Target: [Ribosomal protein bS18]-alanine N-acetyltransferase, from bacteria

Target sequence: MSAPPFRLRPATLDDVPSLAALEASAMTGAWSEREIADEAQSTLARLVLAEDLSGAVLGYALGWEVAGETQILRVAVGAAHRRQGLGRALLEALCASCGGGEALLEVRASNLPAITLYERAGFVITGRREGYYRDGEAALLMSRQAPTP

Starting binder sequence: MSQREKVEKSLKGLKEELDKVEKDPEFYGSIKIRRIAELMIRLEKELGTPEAERQMKEIRERFDRLIKRKQ

Backbone model:
Amino acid sequence: MSAPPFRLRPATLDDVPSLAALEASAMTGAWSEREIADEAQSTLARLVLAEDLSGAVLGYALGWEVAGETQILRVAVGAAHRRQGLGRALLEALCASCGGGEALLEVRASNLPAITLYERAGFVITGRREGYYRDGEAALLMSRQAPTP
Amino acid sequence: MSQREKVEKSLKGLKEELDKVEKDPEFYGSIKIRRIAELMIRLEKELGTPEAERQMKEIRERFDRLIKRKQ
């Protein structure tokens, strides 16, 4: 079984409007164009996207590279393209862009699909923060150790 | 890039994040503040030189002032 054709590439600021459109159509609590642009401009930022052969954006991942670690800030996949391995592919490309070291994230405790994705990728829950999000929802803290050489 | 160079780049990025929140505190909420704090914690374990330690001390002083202003 093969996934639909797509490719991964680094995103640039020119991609931000397309990323914002994806967010608005696919995500609860969507990031605004301003929020995406702000993170994409950071010295810490690593940003990868998945696109189909026509150049349409299917998903993206954004994180901070911190002294060899990846702090994952966002993984977004279009609703029509979920369960096709894009989330995992984006996650791994982001981590590779940061050197493949330890990876860390926070995720809404209610976001079971994302938690499942991360657990299958080798992340484990390391903690919980109550009242983390504006609506009062808790975050789960998750991490994945660097692979041994 | 050496670990020292990675730490230096990350300290630069941390200063940038502080600059953003200081310049536009209404736009940036508590999640950004918590991420900055977590970044400080992760980098503090990796500093490795007196210069990086001095920079982190300055960053911590800036962060403490920022937190007091947002209260």

All structures and changes in binding described here are computed predictions, not experimental observations.

## Mutant 1

What happens when the starting binder, our first template, receives E17->D/R42->P, one substitution in each helix?

Result: The mutant is a far poorer predicted binder, and the template stays. In the template, E17 hydrogen-bonds to target S42 and rests against target W64, while R42 forms salt bridges with target E69 and E102. The mutant cannot be placed reliably, so its contacts are unknown. Proline probably disrupts helix 2 as well as removing the charge, though the shorter aspartate may contribute.

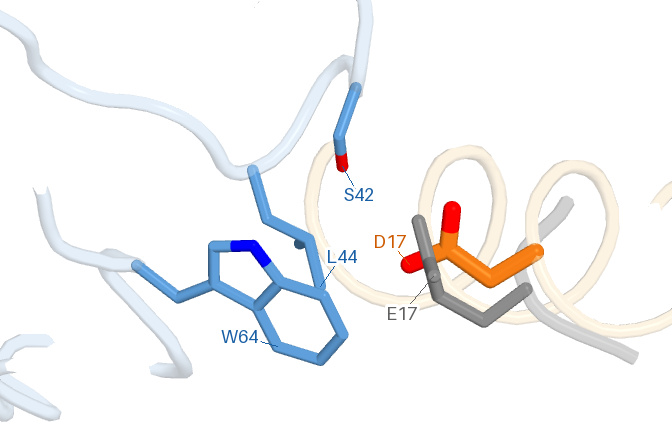
E17->D near target S42, L44 and W64, with the old side chain gray, the new one orange and target residues blue. Dashes in these pictures mark polar contacts in a single prediction; the discussion ignores those that don't recur across predictions.

## Mutant 2

How does K6->R/K9->R, exchanging lysines for arginines in helix 1, affect the design?

Result: This is a better predicted binder and becomes the template. Binder position 6 lies against target A67 with either residue. R9 keeps the lysine's contact with target T43, and adds a salt bridge to target E65 and hydrogen bonds to the backbone of both. Arginine's broad, donor-rich tip plausibly explains the gain, despite the positive target R46 nearby, although neither substitution is tested alone.

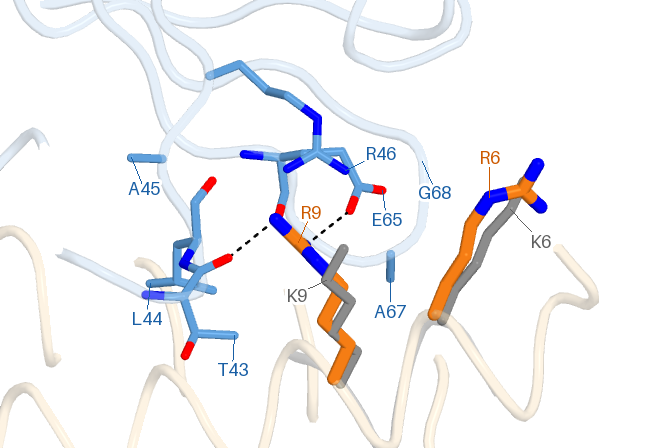
K6->R/K9->R with target T43, R46, E65 and A67.

## Mutant 3

What does S10->M/K12->E do in helix 1?

Result: It gives a poorer predicted binder and is dropped. M10 touches target V66 and A67 but gives up the serine's hydrogen bond to the A67 backbone. E12 sits against target T43, which the lysine only grazed. Binder E17 also loses its bond to target S42, and binder K20 its salt bridge to target D38. The added packing seems not to repay these polar losses.

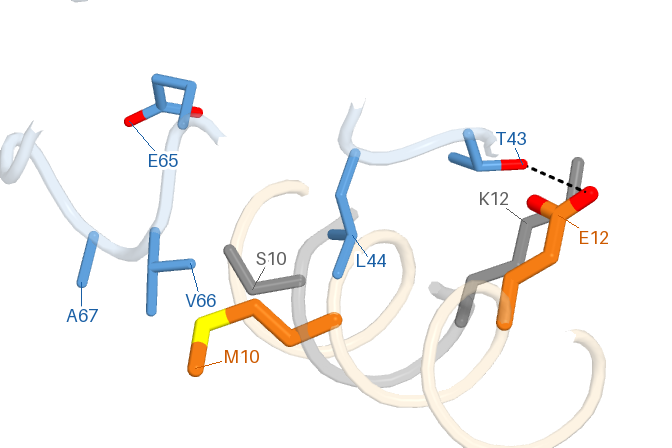
S10->M/K12->E with target T43, V66 and A67.

## Mutant 4

How does the binder respond to S10->N/F27->S, in helix 1 and the loop between the helices?

Result: The outcome is a far poorer predicted binder, so the template stands. N10 keeps the bond to the target A67 backbone and adds bonds to target E65. In the loop, however, S27 loses the phenylalanine's packing against target R34 and E35, and binder D24 and Y28 lose their polar links to target R34 and D38. The loosened loop is the likelier cause.

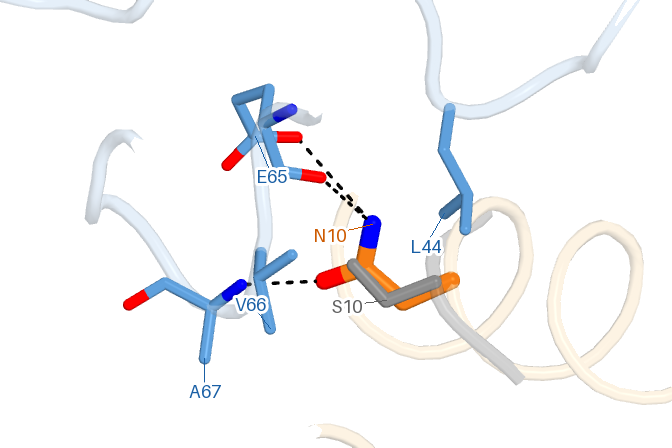
S10->N with target L44, E65, V66 and A67.

## Mutant 5

What follows from Q3->R/G13->A, both in helix 1?

Result: A far poorer predicted binder follows, and it is discarded. R3 makes no lasting contact where glutamine bonded to the target A67 backbone. A13 presses on target L44, which glycine only brushed, while binder R9 and E16 lose contacts with target T43. Even a methyl group may keep the helix from settling against this target loop.

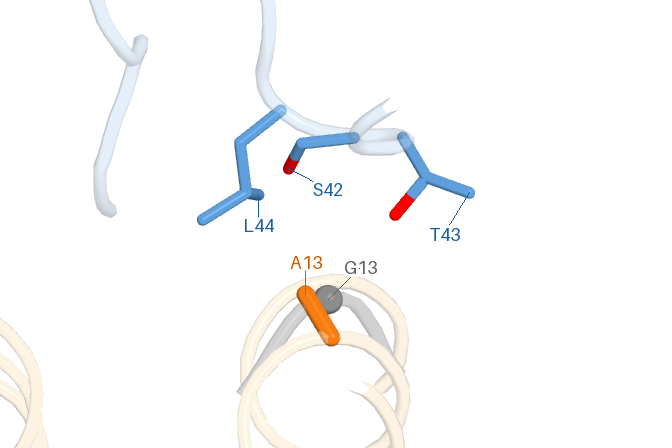
G13->A with target S42, T43 and L44.

## Mutant 6

What if the alanine has a different partner in helix 1, in G13->A/E17->Q?

Result: This too is a far poorer predicted binder and is not kept. Q17 preserves the glutamate's contacts with target S42 and W64 and removes a negative charge near target E39, which looks harmless. A13 again meets target L44, and binder R42 loses its salt bridge to target E102. Suspicion falls on the alanine, shared with the previous mutant.

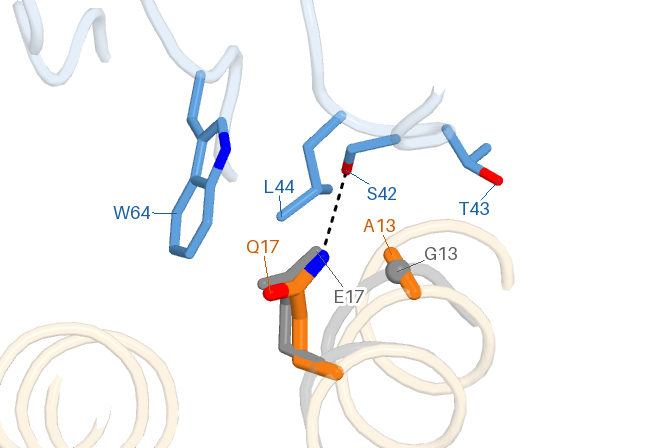
G13->A/E17->Q with target S42, T43, L44 and W64.

## Mutant 7

What is the effect of R6->K/Y28->P, which restores a lysine in helix 1 and puts proline in the loop?

Result: The template remains, as the mutant is a far poorer predicted binder. K6 touches target A67 just as arginine does. P28 loses the tyrosine's packing and hydrogen bond with target D38, and binder D24 and F27 let go of target R34. Proline lacks the hydroxyl and restricts the backbone, so it probably unseats the loop.

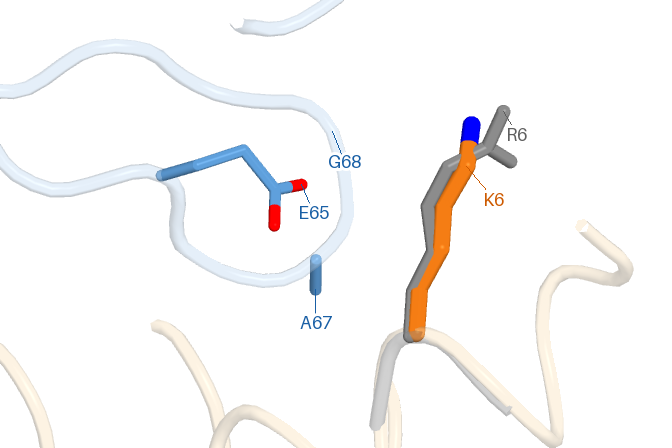
R6->K with target E65, A67 and G68.

## Mutant 8

How does E17->S/R35->I, with a shorter side chain in each helix, compare?

Result: It is a far poorer predicted binder and is set aside. S17 loses the bond to target S42 and hardly reaches target W64. I35 keeps the arginine's contacts with target W64 and L73 and adds Q71, but has no salt bridge to target E106. Serine may be too short, or branched, nonpolar isoleucine may suit this partly polar site badly.

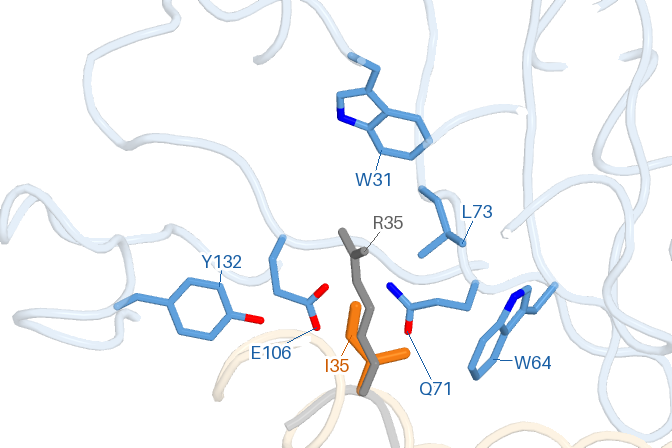
R35->I with target W64, Q71, L73 and E106.

## Mutant 9

What does L14->Q/E17->P do to the middle of helix 1?

Result: It produces a far poorer predicted binder, leaving the template unchanged. Binder L14 only skimmed target L44, while E17 engaged target S42 and W64; neither replacement holds a contact. The binder shifts, and its Q3, R6 and R9 lose contacts too. Proline probably distorts the helix, and glutamine may weaken the binder's own hydrophobic packing.

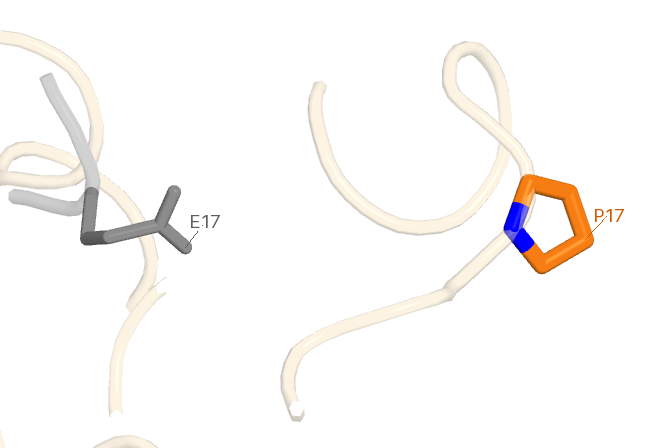
E17->P, with the old binder laid onto the new pose and no target residue close enough to be drawn.

## Mutant 10

How does the design fare with aliphatic residues in the loop and helix 2, through F27->L/R42->I?

Result: The pair makes a far poorer predicted binder and is rejected. L27 scarcely meets target R34, whereas the aromatic ring lay against both R34 and E35. I42 touches target V66 but gives up target L104 and the salt bridges to target E69 and E102. Leaving those acids without their partner is a likely cost, alongside the reduced loop packing.

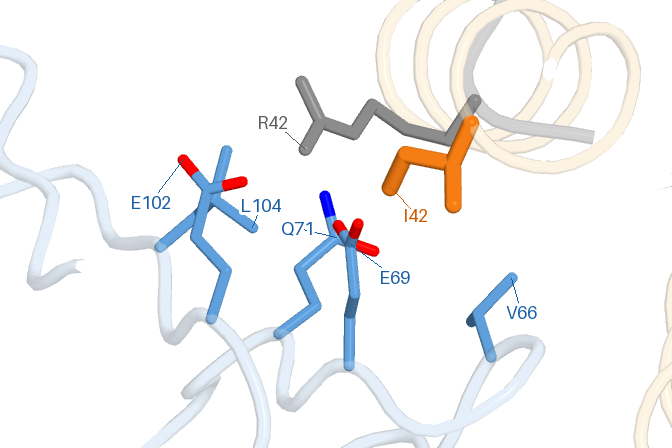
R42->I with target V66, E69, E102 and L104.

## Mutant 11

What comes of L14->Y/R42->Q, an aromatic residue in helix 1 and an amide in helix 2?

Result: Again the mutant is a far poorer predicted binder, and the template holds. Y14 gains packing against target L44 and V66, but Q42 loses the salt bridges and only grazes target E69 and L104. Polarity alone appears insufficient at binder position 42, which probably needs arginine's length and charge. The bulky tyrosine may also be hard to accommodate.

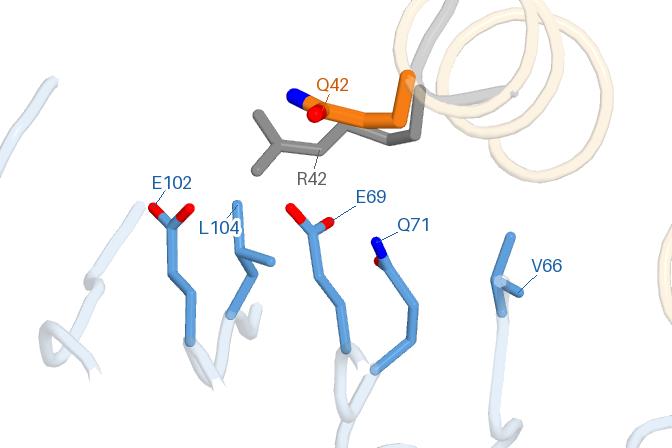
R42->Q with target V66, E69, E102 and L104.

## Mutant 12

What happens with Q3->K/L39->F, near the start of helix 1 and in the middle of helix 2?

Result: The mutant is a poorer predicted binder and is not carried forward. F39 extends the leucine's contacts with target W64 and V66 to include L44. K3 loses the bond to the target A67 backbone, as does binder S10, and binder R9 and E16 lose contacts with target T43. The loosening of helix 1 may outweigh the extra packing.

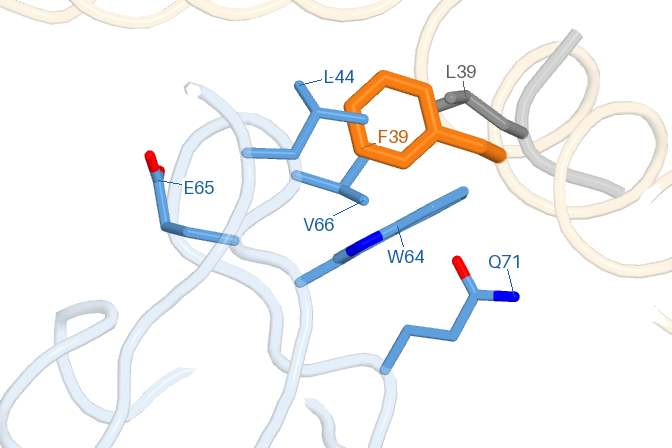
L39->F with target L44, W64 and V66.

## Mutant 13

How does I31->R/R35->N, early in helix 2, change the prediction?

Result: We get a better predicted binder, which takes over as the template. Where I31 lay against target Y132 and Y133, R31 lies against target W31 and forms a salt bridge with target E35. N35 gives up the salt bridge to target E106 but stays on target W64, and its backbone bonds to target Q71. Binder K32 also gains a salt bridge to target D38. Moving the positive charge toward this acidic target helix plausibly helps, and the E106 salt bridge appears dispensable.

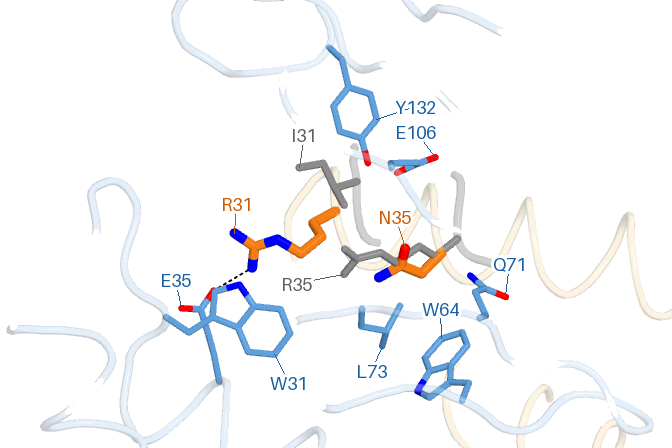
I31->R/R35->N with target W31, E35, W64, Q71 and E106.

## Mutant 14

What is the effect of G13->D/R34->P, one substitution in each helix?

Result: This mutant is a far poorer predicted binder and is dropped. D13 bonds to target T43 and touches target L44, but binder E16 loses its own bond to T43. P34 remains against target Y132, like the arginine before it. These contacts hardly explain so large a drop; crowding at position 13 or proline strain in helix 2 could.

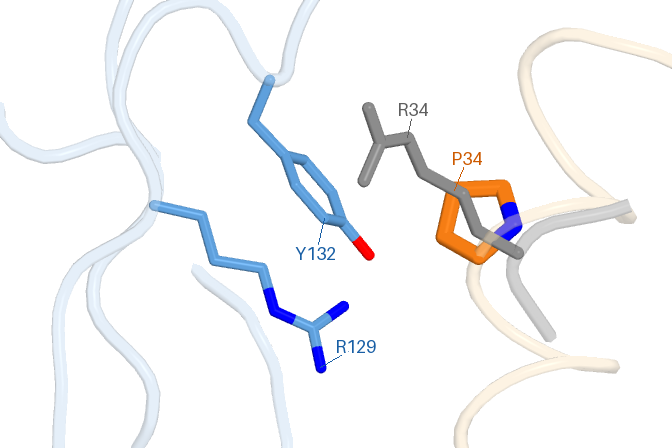
R34->P with target R129 and Y132.

## Mutant 15

What does the phenylalanine do with another partner in helix 2, in L39->F/E46->H?

Result: The combination is a better predicted binder and becomes the template. F39 again spans target L44, W64 and V66, and its backbone now bonds to target Q71. H46 hydrogen-bonds to target E69, where the glutamate placed one negative charge near another. Fuller hydrophobic packing and relief of repulsion may both help. Since mutant 12 also carried F39, its value may depend on the surrounding residues.

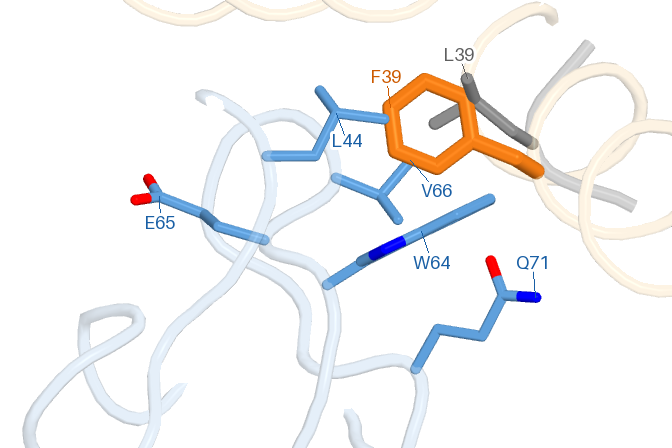
L39->F with target L44, W64, V66 and Q71.

## Mutant 16

How does L14->K/F39->L, adding a charge to helix 1 and restoring leucine in helix 2, turn out?

Result: It is a far poorer predicted binder, so F39 and L14 stay. L39 loses target L44 and the bond to target Q71, and binder R42 and H46 lose some packing. K14, like leucine, only brushes target L44. The losses fit a useful role for the ring, but lysine may also disturb the binder's core.

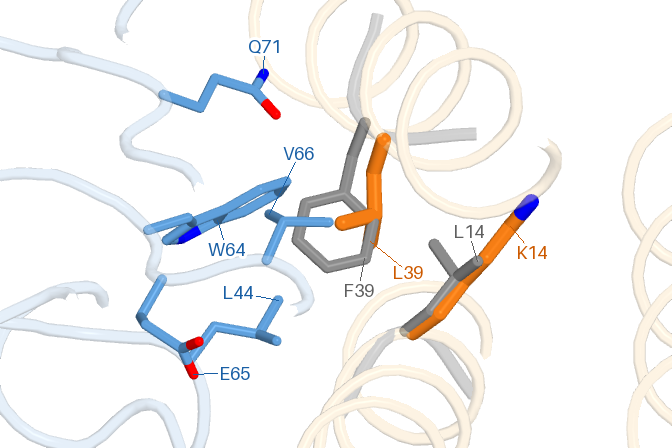
L14->K/F39->L with target L44, W64, V66 and Q71.

## Mutant 17

What changes with R6->Q/K45->R, near opposite ends of the binder?

Result: The mutant is about as good a predicted binder as the template, which is retained. Q6 stays against target A67 but loses the salt bridge to target E65 that R6 has in this template. R45 pairs with target E69 and E102 just as lysine does. Binder Q3 also loses its bond to target A67, so the contacts at this end of helix 1 seem to matter little.

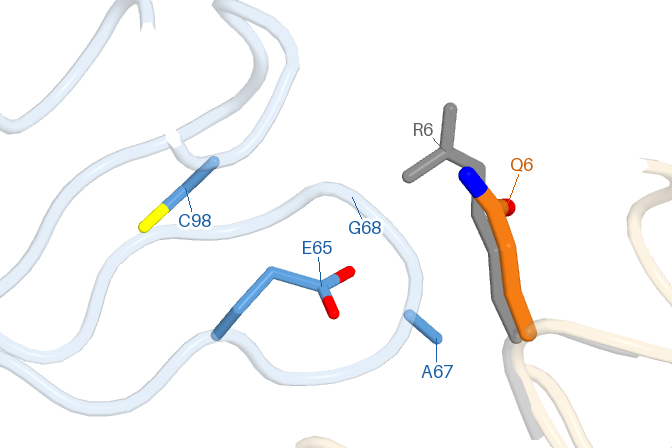
R6->Q with target E65, A67 and G68.

## Mutant 18

What does N35->Q/E38->H do in helix 2?

Result: It yields a comparable predicted binder, and the template is kept. Q35 retains the asparagine's contacts with target W64, Q71 and L73 and adds a hydrogen bond to target E39. H38 replaces an unfavorable charge pairing with a hydrogen bond to target E106, but trades packing on target Q71 and L104 for E106 and Y132. Binder F39 loses its bond to target Q71, so gains and losses may cancel.

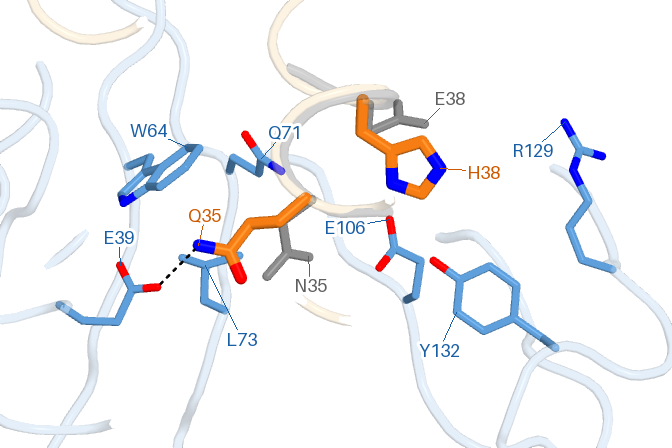
N35->Q/E38->H with target E39, W64, Q71, L73, E106 and Y132.

## Mutant 19

How does E17->R/R34->K, reversing a charge in helix 1 and preserving one in helix 2, compare?

Result: Neither a better nor a poorer predicted binder emerges, and the template stays. R17 turns repulsion from target D38 and E39 into salt bridges and keeps the bond to target S42, while moving from target W64 to L44. K34 still touches and bonds to target Y132. Binder R31, however, loses target W31 and E35, which may offset the improved charge match.

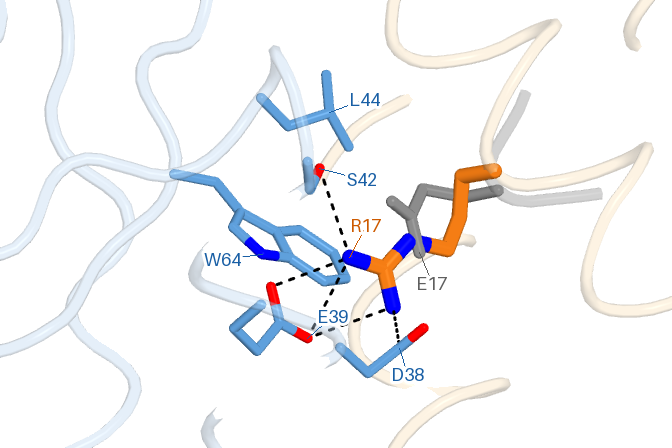
E17->R with target D38, E39, S42, L44 and W64.

## The final design

The best design is mutant 15, a far better predicted binder than the start, with a confidently modelled interface. It carries K6->R/K9->R/I31->R/R35->N/L39->F/E46->H.

Final sequence: MSQRERVERSLKGLKEELDKVEKDPEFYGSRKIRNIAEFMIRLEKHLGTPEAERQMKEIRERFDRLIKRKQ

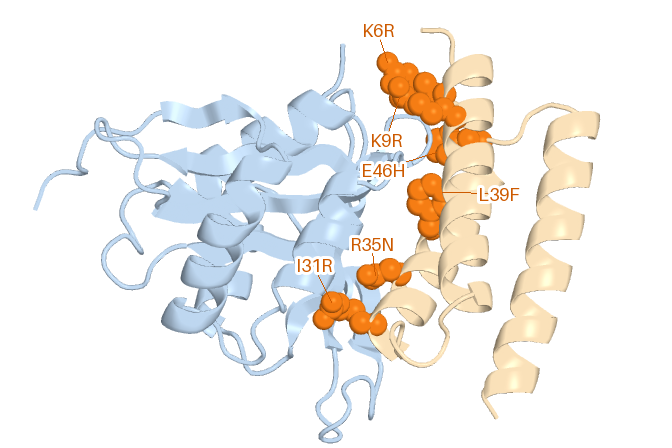
The final complex, with the target pale blue, the binder pale orange and the side chains that differ from the start as orange spheres.

## What this target wants

Because the substitutions come in pairs, preferences at single positions are inferences. The predictions favor a hydrophobic center, with binder F39 over target L44, W64 and V66, supported by binder I36 and L43. Beside it, binder position 35 suits an amide, either asparagine or glutamine.

Around that center, they favor positive side chains facing the target's acids: R9 toward target E65, R31 and K32 toward target E35, D38 and E39, and R42 with lysine or arginine at 45 toward target E69 and E102. Histidine appears to suit binder position 46 better than glutamate.

In helix 1, the favored pattern keeps S10 at the target backbone, G13 where the approach is close, and L14, probably for the binder's own packing. Binder position 17 accepts a long residue of either charge that reaches target S42, and position 6 appears flexible. In the loop, aromatic F27 and Y28 are favored against target R34, E35 and D38.

The predictions argue against proline in either helix or at binder position 28, a side chain at 13, an uncharged residue at 42, and loss of the loop's aromatic rings. Extra contacts at one position are not enough if the rest of the binder loosens.